Researcher: The target is a rhodanese-related sulfurtransferase from Hyphomicrobiales.

Target sequence: MRPRVPFRCLSAPAARALLGSVGPLVLDARDASAFAAGRLDGALHLSRGTLADLIAQTPRRRPILIYCYHGHASREYAQIFSDFGFLEVYSLDGGYEGWGNSG

Starting nanobody: QVQLVETGGGLVQAGGSLRLSCAASGNTDSIDAMGWYRQAPGKQRELVAAIFSDGVAYYADSVQGRFTISRDNAKNAVYLQMNSLTPEDTAVYFCNAFTISESDPNGIDFYWGQGTQVTVSS

The two are predicted to dock like this:
């Protein structure tokens, strides 16, 4: 019996497929300046100022896609959301910098 | 660095109560949330309850209505009041804290206590 992974890491192509099919809540975990300068369509900013409200207000069944600059910090946030009972949590490998072919 | 120290574990009969305490020391100004995880033998660690610095609290479904997390802001301490305990609550309980960086995209630092045993006998 293998251990259950609470969240999944997705490649950019897999994340594009996810966006087109289920319409997850998209969370950008980069700093505020990066978020303001450009983001994935419809993304909300995930920061220390928004985390508590996002967890409290988002239904546990809502799929969640989290990204950061390169895909490292988003895994930490993904683990937090999974721990807080979210059923379908994804982290984007390569982050914003790897979105599209040249970042 | 943040250090976490748990107290209050022990042996209790089913239906009983315990209160766990966790005190944080070190660079505590940046703590964004504190909480409790538990791990029973042969099971994965699970989040039981957490409280953010703004007072927002979360509870796992299995403990909702029986456990209450609270925070003492002056002491950087959190407490878990555990009522109506059952043998299924038997586990090592770990205090946890995390900090979030807003000025560096490196993210989150997690801190863990050593754990305190809670044993609920039937």
């Amino acid at each position: 019996m293998r251990p259950r992974v609470p969240f999944r890491c997705l490649s950019a192509p897999a994340a594009r497929a996810l966006l087109g099919s289920v319409g997850p809540l998209v969370l950008d975990a980069r700093d505020a300046s990066a978020f303001a300068a450009g983001r994935l369509d419809g993304a909300l900013h995930l920061s220390r100022g928004t985390l508590a409200d996002l967890i409290a207000q988002t239904p546990r069944r809502r799929p969640i896609l989290i990204y950061c600059y390169h895909g490292h910090a988003s895994r930490e946030y993904a683990q937090i959301f999974s721990d807080f009972g979210f059923l379908e949590v994804y982290s984007l490998d390569g982050g914003y910098e790897g979105w599209g072919n040249s970042g | 660095q943040v250090q976490l120290v748990e107290t209050g574990g022990g042996l209790v009969q089913a239906g009983g109560s315990l209160r766990l305490s966790c005190a944080a020391s070190g660079n505590t100004d940046s703590i964004d949330a504190m909480g409790w995880y538990r791990q029973a033998p042969g099971k994965q660690r699970e989040l039981v309850a957490a409280i953010f610095s703004d007072g927002v609290a979360y509870y796992a479904d299995s403990v909702q209505g029986r456990f209450t997390i609270s925070r003492d802001n002056a002491k950087n301490a959190v407490y878990l009041q555990m009522n109506s305990l059952t043998p299924e609550d038997t586990a090592v309980y770990f205090c946890n804290a995390f900090t979030i960086s807003e000025s560096d995209p490196n993210g989150i630092d997690f801190y863990w206590g050593q754990g305190t045993q809670v044993t609920v006998s039937s």

Modeller: All structures and binding effects here are computed estimates that experiments would have to confirm.

Researcher: In the binder, F to Q at position 52 and G to K at 107: good idea or bad?

Modeller: Bad idea; predicted binding drops sharply. Binder F52, in CDR2, lies against target L51, A52 and F84, while G107 in CDR3 only grazes target E76. The variant has no reliable placement. Polar glutamine may suit that hydrophobic patch poorly, but either replacement could be responsible.

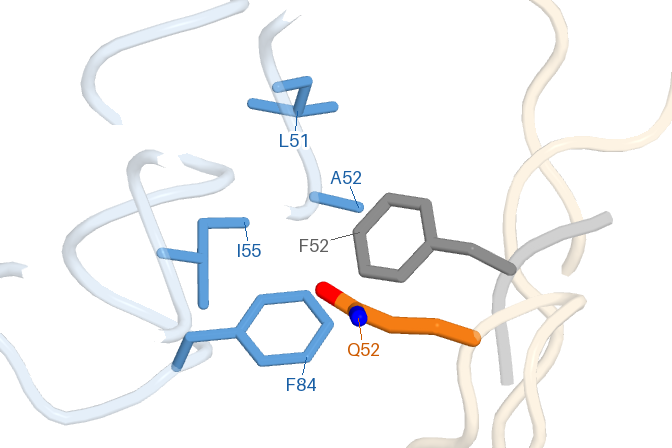
F to Q at binder position 52, with the old side chain gray, the new one orange, and target L51, A52, I55 and F84 blue. The close-ups each come from a single predicted structure, whose polar contacts are dashed; only those that persist from model to model count as bonds in the text.

Researcher: Would I to V at position 100 with F to L at 110 bind less well than the running best?

Modeller: Yes, far less well in the prediction. In CDR3, I100 rests on target R48 and Y77, and F110 on target E76 and I80. Both replacements are smaller and may leave gaps, though the new complex is too uncertain to show this.

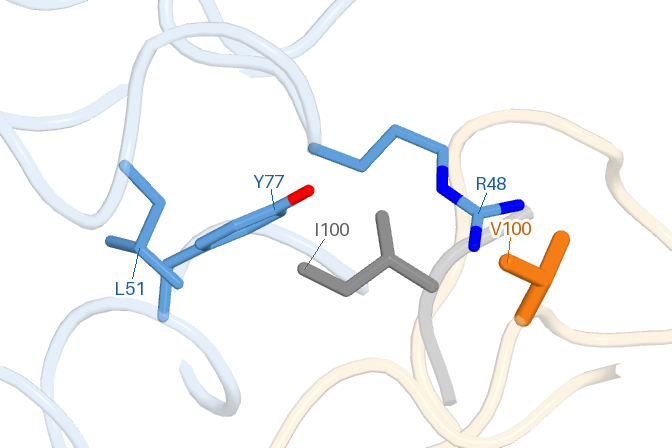
I to V at binder position 100, beside target R48, L51 and Y77.

Researcher: Is I to W at position 100 with E to Q at 102 a favourable change?

Modeller: No, it is predicted to be strongly unfavourable. Both original residues touch target R48, and no dependable binding mode emerges without them. Tryptophan may be too bulky, while glutamine removes a negative charge beside the arginine.

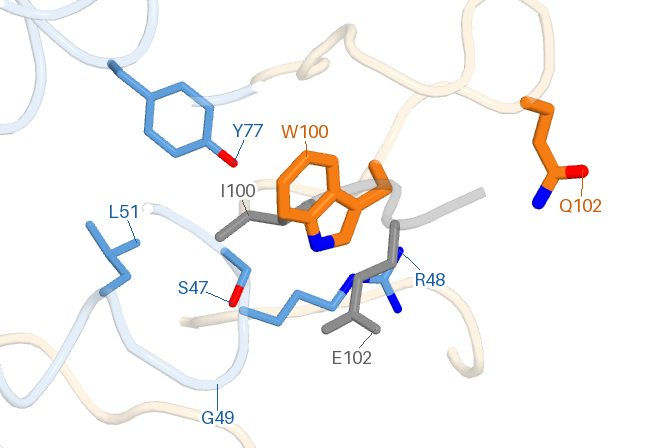
I to W at binder position 100 and E to Q at 102, near target R48 and Y77.

Researcher: Do D to Y at position 54, Y to L at 58 and N to R at 106 make the binder stickier?

Modeller: No, less sticky as modelled. Binder Y54 and I100 gain hydrogen bonds to target R48, and binder R106 reaches target D31. Leucine at 58 meets target I55, A56 and F84 but cannot make tyrosine's hydrogen bond to the F84 backbone, a loss that may outweigh the gains.

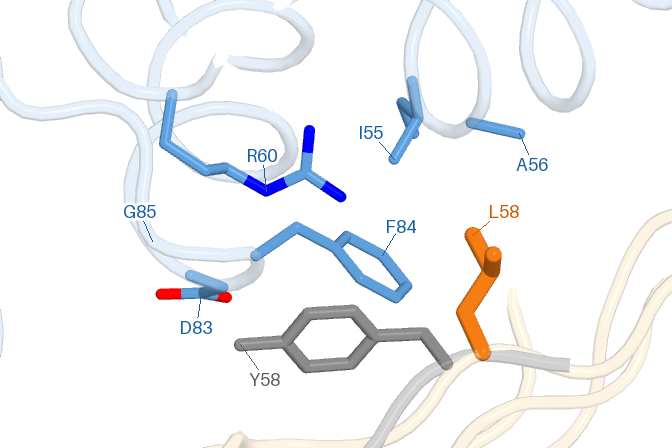
Y to L at binder position 58, with target I55, A56 and F84.

Researcher: Does F to L at position 52 with F to V at 98 outperform the running best?

Modeller: No, it is predicted to fall far short. Binder F52 covers target L51, A52 and F84, and binder F98 covers target L51 and I80. Removing both rings probably thins this hydrophobic core, although the variant cannot be placed with confidence.

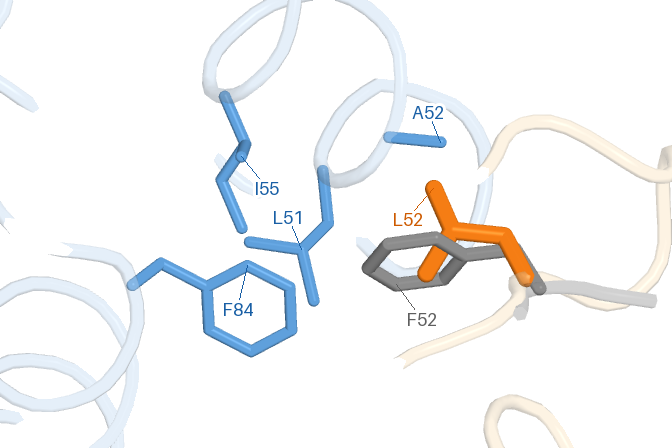
F to L at binder position 52, near target L51, A52 and F84.

Researcher: For tighter binding, is F to W at position 98 with I to L at 100 worth synthesizing?

Modeller: No, it is expected to bind much worse, and its contacts are unresolved. Tryptophan might crowd target L51 and I80, and leucine's different branching might spoil the fit against target R48 and Y77.

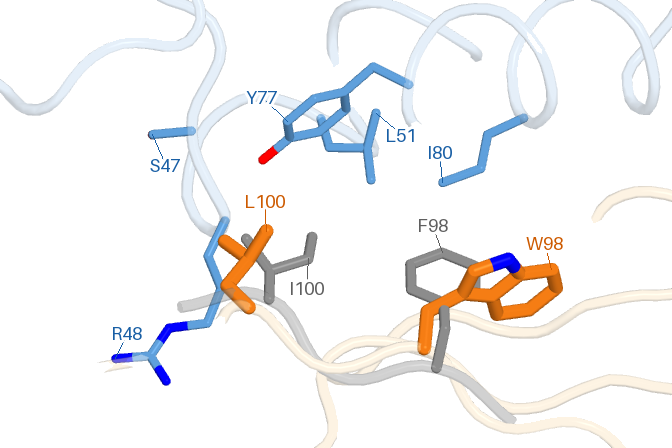
F to W at binder position 98 and I to L at 100, among target R48, L51, Y77 and I80.

Researcher: N to S at position 106 and I to K at 108: good idea or bad?

Modeller: Bad idea; computed binding falls steeply. Binder N106 only brushes target A73, but I108 sits against target E76, Y77 and I80, with a backbone hydrogen bond to E76. No trustworthy arrangement follows. Partly burying lysine's charge may be costly even beside a glutamate.

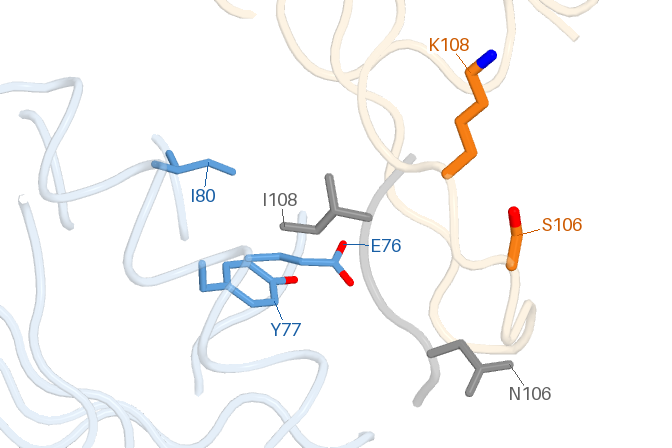
I to K at binder position 108 and N to S at 106, with target E76, Y77 and I80.

Researcher: Would F to I at position 98 with E to N at 102 bind less well than the running best?

Modeller: Yes, predicted binding is weaker. Binder I98 keeps target I80 but loses L51, and the shorter N102 hardly reaches target R48. Binder I108 also loses its hydrogen bond to target E76 and its contact with I80, suggesting a looser fit.

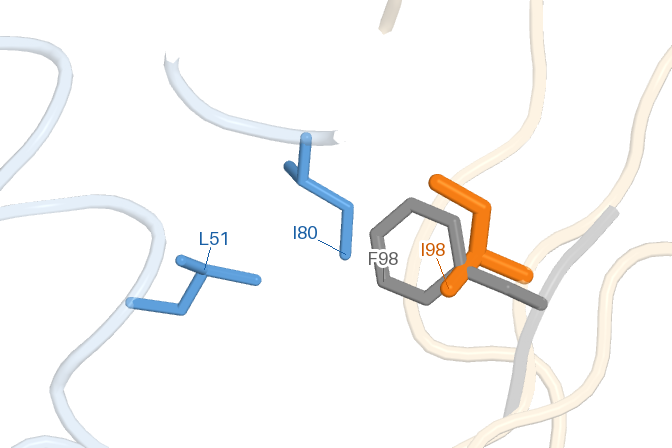
F to I at binder position 98, beside target L51 and I80.

Researcher: Is D to E at position 32 with F to Y at 98 favourable?

Modeller: No, the prediction is very unfavourable, with no clear bound arrangement. D32 in CDR1 forms a salt bridge with target R48, which the longer glutamate might misalign. Tyrosine would also bring a hydroxyl toward the target's nonpolar L51 and I80.

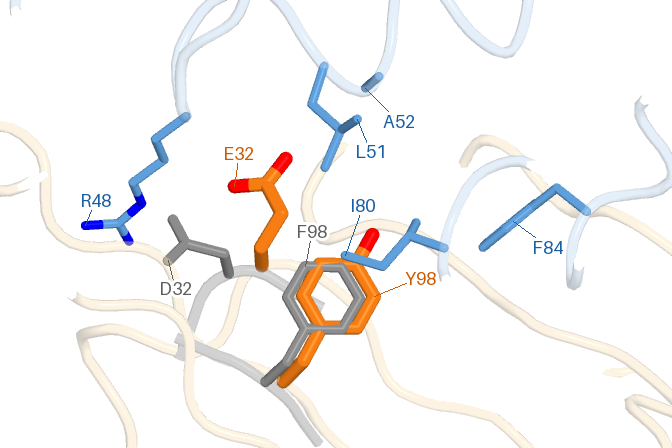
F to Y at binder position 98 and D to E at 32, with target R48, L51 and I80.

Researcher: Do D to W at position 54 and I to K at 108 make it stickier?

Modeller: No, it is modelled as far less sticky, and the new contacts cannot be read. Binder D54 merely skims target A52, whereas I108 lies on the target helix carrying E76, Y77 and I80. Lysine is again suspect, though not isolated.

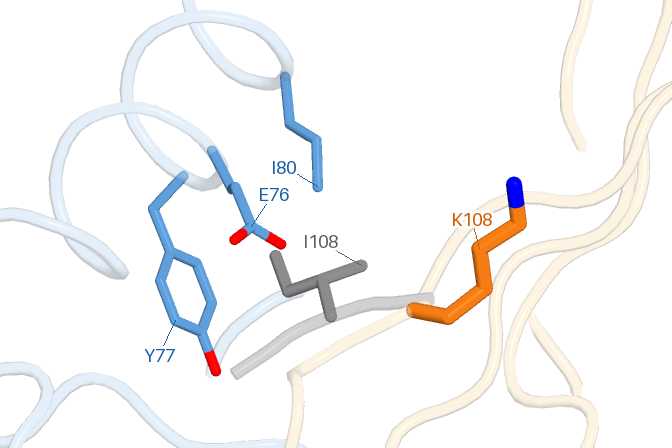
I to K at binder position 108, beside target E76, Y77 and I80.

Researcher: Does S to Y at position 30 with I to T at 100 outperform the running best?

Modeller: No, predicted binding is far poorer, without a credible placement. Binder S30 scarcely meets target R48, while I100 presses on target R48 and Y77. The smaller, polar threonine may weaken that packing, or tyrosine may intrude.

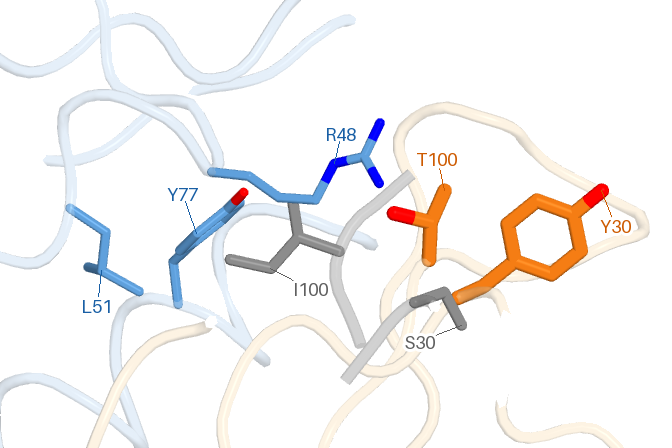
I to T at binder position 100 and S to Y at 30, near target R48, L51 and Y77.

Researcher: Is a design with Y to L at position 58, E to F at 102 and F to Y at 110 worth synthesizing?

Modeller: No, it is expected to bind worse. The binder shifts, with its F102 against target S47 and R48 and its Y110 hydrogen bonding to target I80's backbone. However, binder position 58 loses its hydrogen bond to target F84, and framework Y37 and L47 lose their hydrogen bond and packing, respectively, with target D83. Those anchors may matter more.

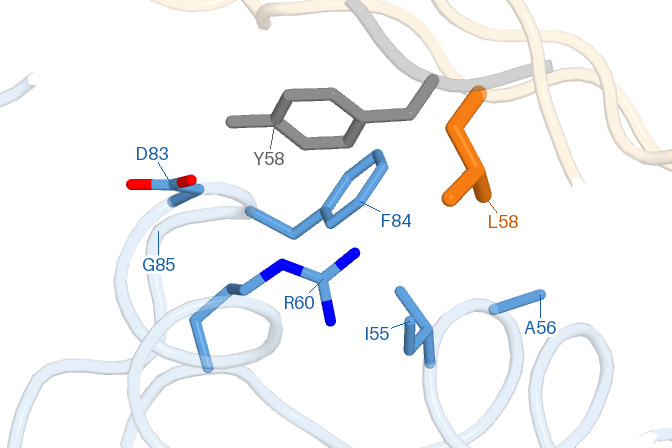
Y to L at binder position 58, with target I55, A56, D83 and F84.

Researcher: D to N at position 54 and G to D at 107: good idea or bad?

Modeller: Good idea; predicted affinity rises, and both replacements enter the running best. Direct contacts hardly explain it: binder N54 grazes target A52 and D53, and D107 has no steady partner. Binder P105 now meets target A29, R30 and D31, while I108 gives up its hydrogen bond to target E76 and contact with I80. Replacing the flexible glycine may reshape CDR3.

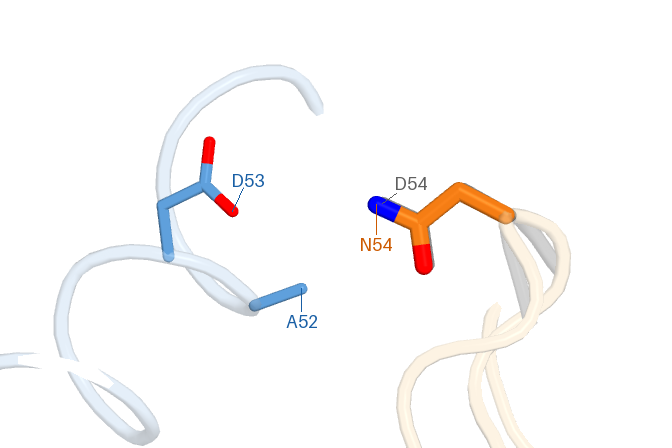
D to N at binder position 54, beside target A52 and D53.

Researcher: Would I to F at position 100, E to K at 102 and F to L at 110 bind less well than the running best?

Modeller: Yes, much less well as computed. Binder F100 adds contact with target S47, but lysine forfeits the salt bridge to target R48 that E102 makes in the running best, and may repel the arginine. Binder position 110 loses target E76 and I80, and P105 leaves target A29, R30 and D31.

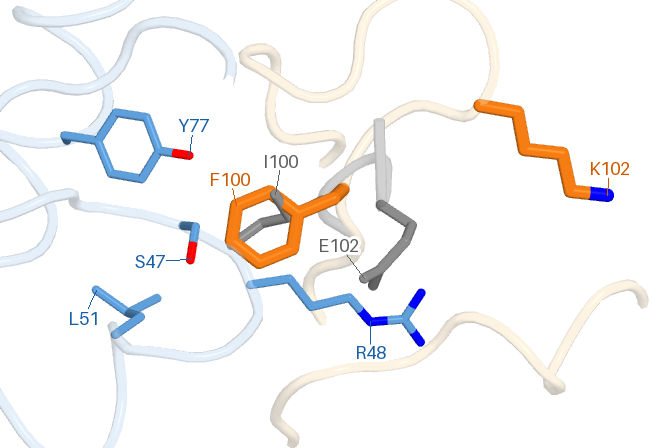
I to F at binder position 100 and E to K at 102, near target S47, R48 and Y77.

Researcher: Is I to T at position 31 with I to P at 100 favourable?

Modeller: No, it is predicted to be highly unfavourable. Binder position 31 loses its faint touch on target R48, and P100 keeps that arginine but loses target Y77. Binder P105 also parts from target S47, and N106 loses a hydrogen bond to target A29, so the rigid proline may distort CDR3.

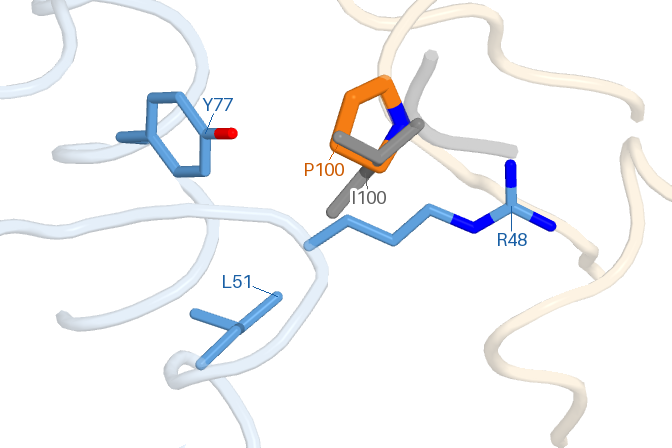
I to P at binder position 100, beside target R48, L51 and Y77.

Researcher: Do D to V at position 32 and A to Y at 33 make it stickier?

Modeller: Yes, stickier as modelled, so both carry forward. Binder Y33 reaches target I80 and F84, where alanine makes no steady contact. Valine still touches target R48, and although the salt bridges from binder positions 32 and 102 disappear, I100 gains a backbone hydrogen bond to that arginine. Extra hydrophobic packing plausibly helps repay the lost charge pairs.

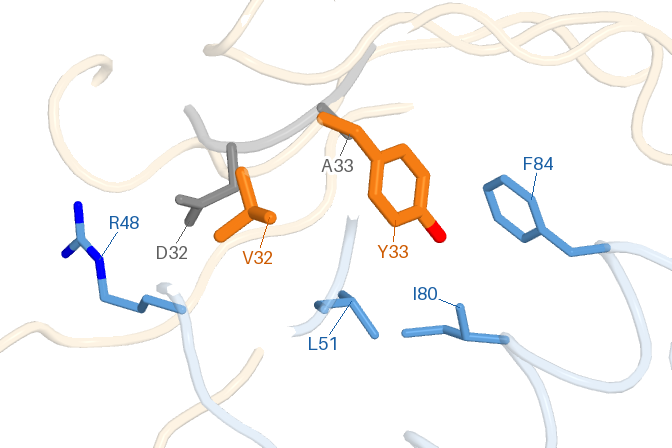
D to V at binder position 32 and A to Y at 33, among target R48, L51, I80 and F84.

Researcher: Does a design with D to S at position 29, F to L at 98 and I to L at 108 outperform the running best?

Modeller: Yes, it is predicted to bind better, and all three are kept. Binder position 29 retains its hydrogen bond to target R48, made through backbone. Binder L98 keeps target I80 but loses L51 and Y77, binder L108 keeps target E76 and Y77 but loses A73, and binder Y33 leaves target I80. These contacts do not explain the gain.

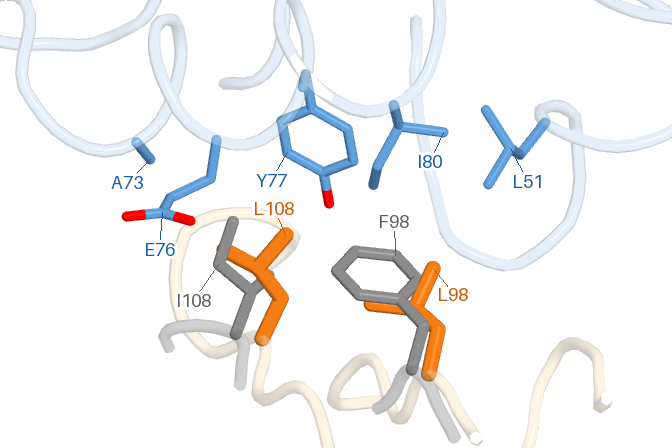
I to L at binder position 108 and F to L at 98, with target L51, E76, Y77 and I80.

Researcher: Which design is best overall?

Modeller: That last one, carrying S29, V32, Y33, N54, L98, D107 and L108, is predicted to bind far better than the start, with a confidently modelled interface.

Final sequence: QVQLVETGGGLVQAGGSLRLSCAASGNTSSIVYMGWYRQAPGKQRELVAAIFSNGVAYYADSVQGRFTISRDNAKNAVYLQMNSLTPEDTAVYFCNALTISESDPNDLDFYWGQGTQVTVSS

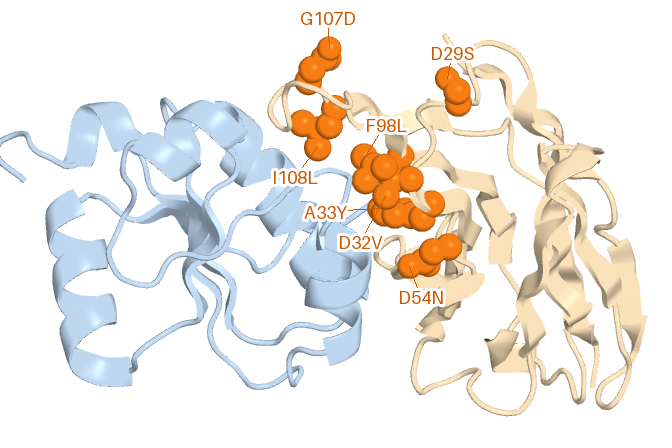
The final complex, with the target pale blue, the binder pale orange and side chains that differ from the start as orange spheres.

Researcher: What does this target want from a binder?

Modeller: The predictions favour hydrophobic cover for target L51, I80 and F84, from aromatics at binder positions 33, 52, 58 and 110 and leucines at 47 and 98. Binder Y37 hydrogen bonds to target D83. Target R48 takes backbone hydrogen bonds with binder S29 and I100 and packing from V32 and E102, apparently without needing a salt bridge. In CDR3, P105 and N106 engage the target's A29 region, and an aliphatic residue at 108 suits target E76 and Y77.

Because replacements come in groups, individual effects remain inferences. Still, the predictions favour keeping binder I100, F52, Y58, E102 and F110, and avoiding lysine at 108 or rings larger than phenylalanine at 98.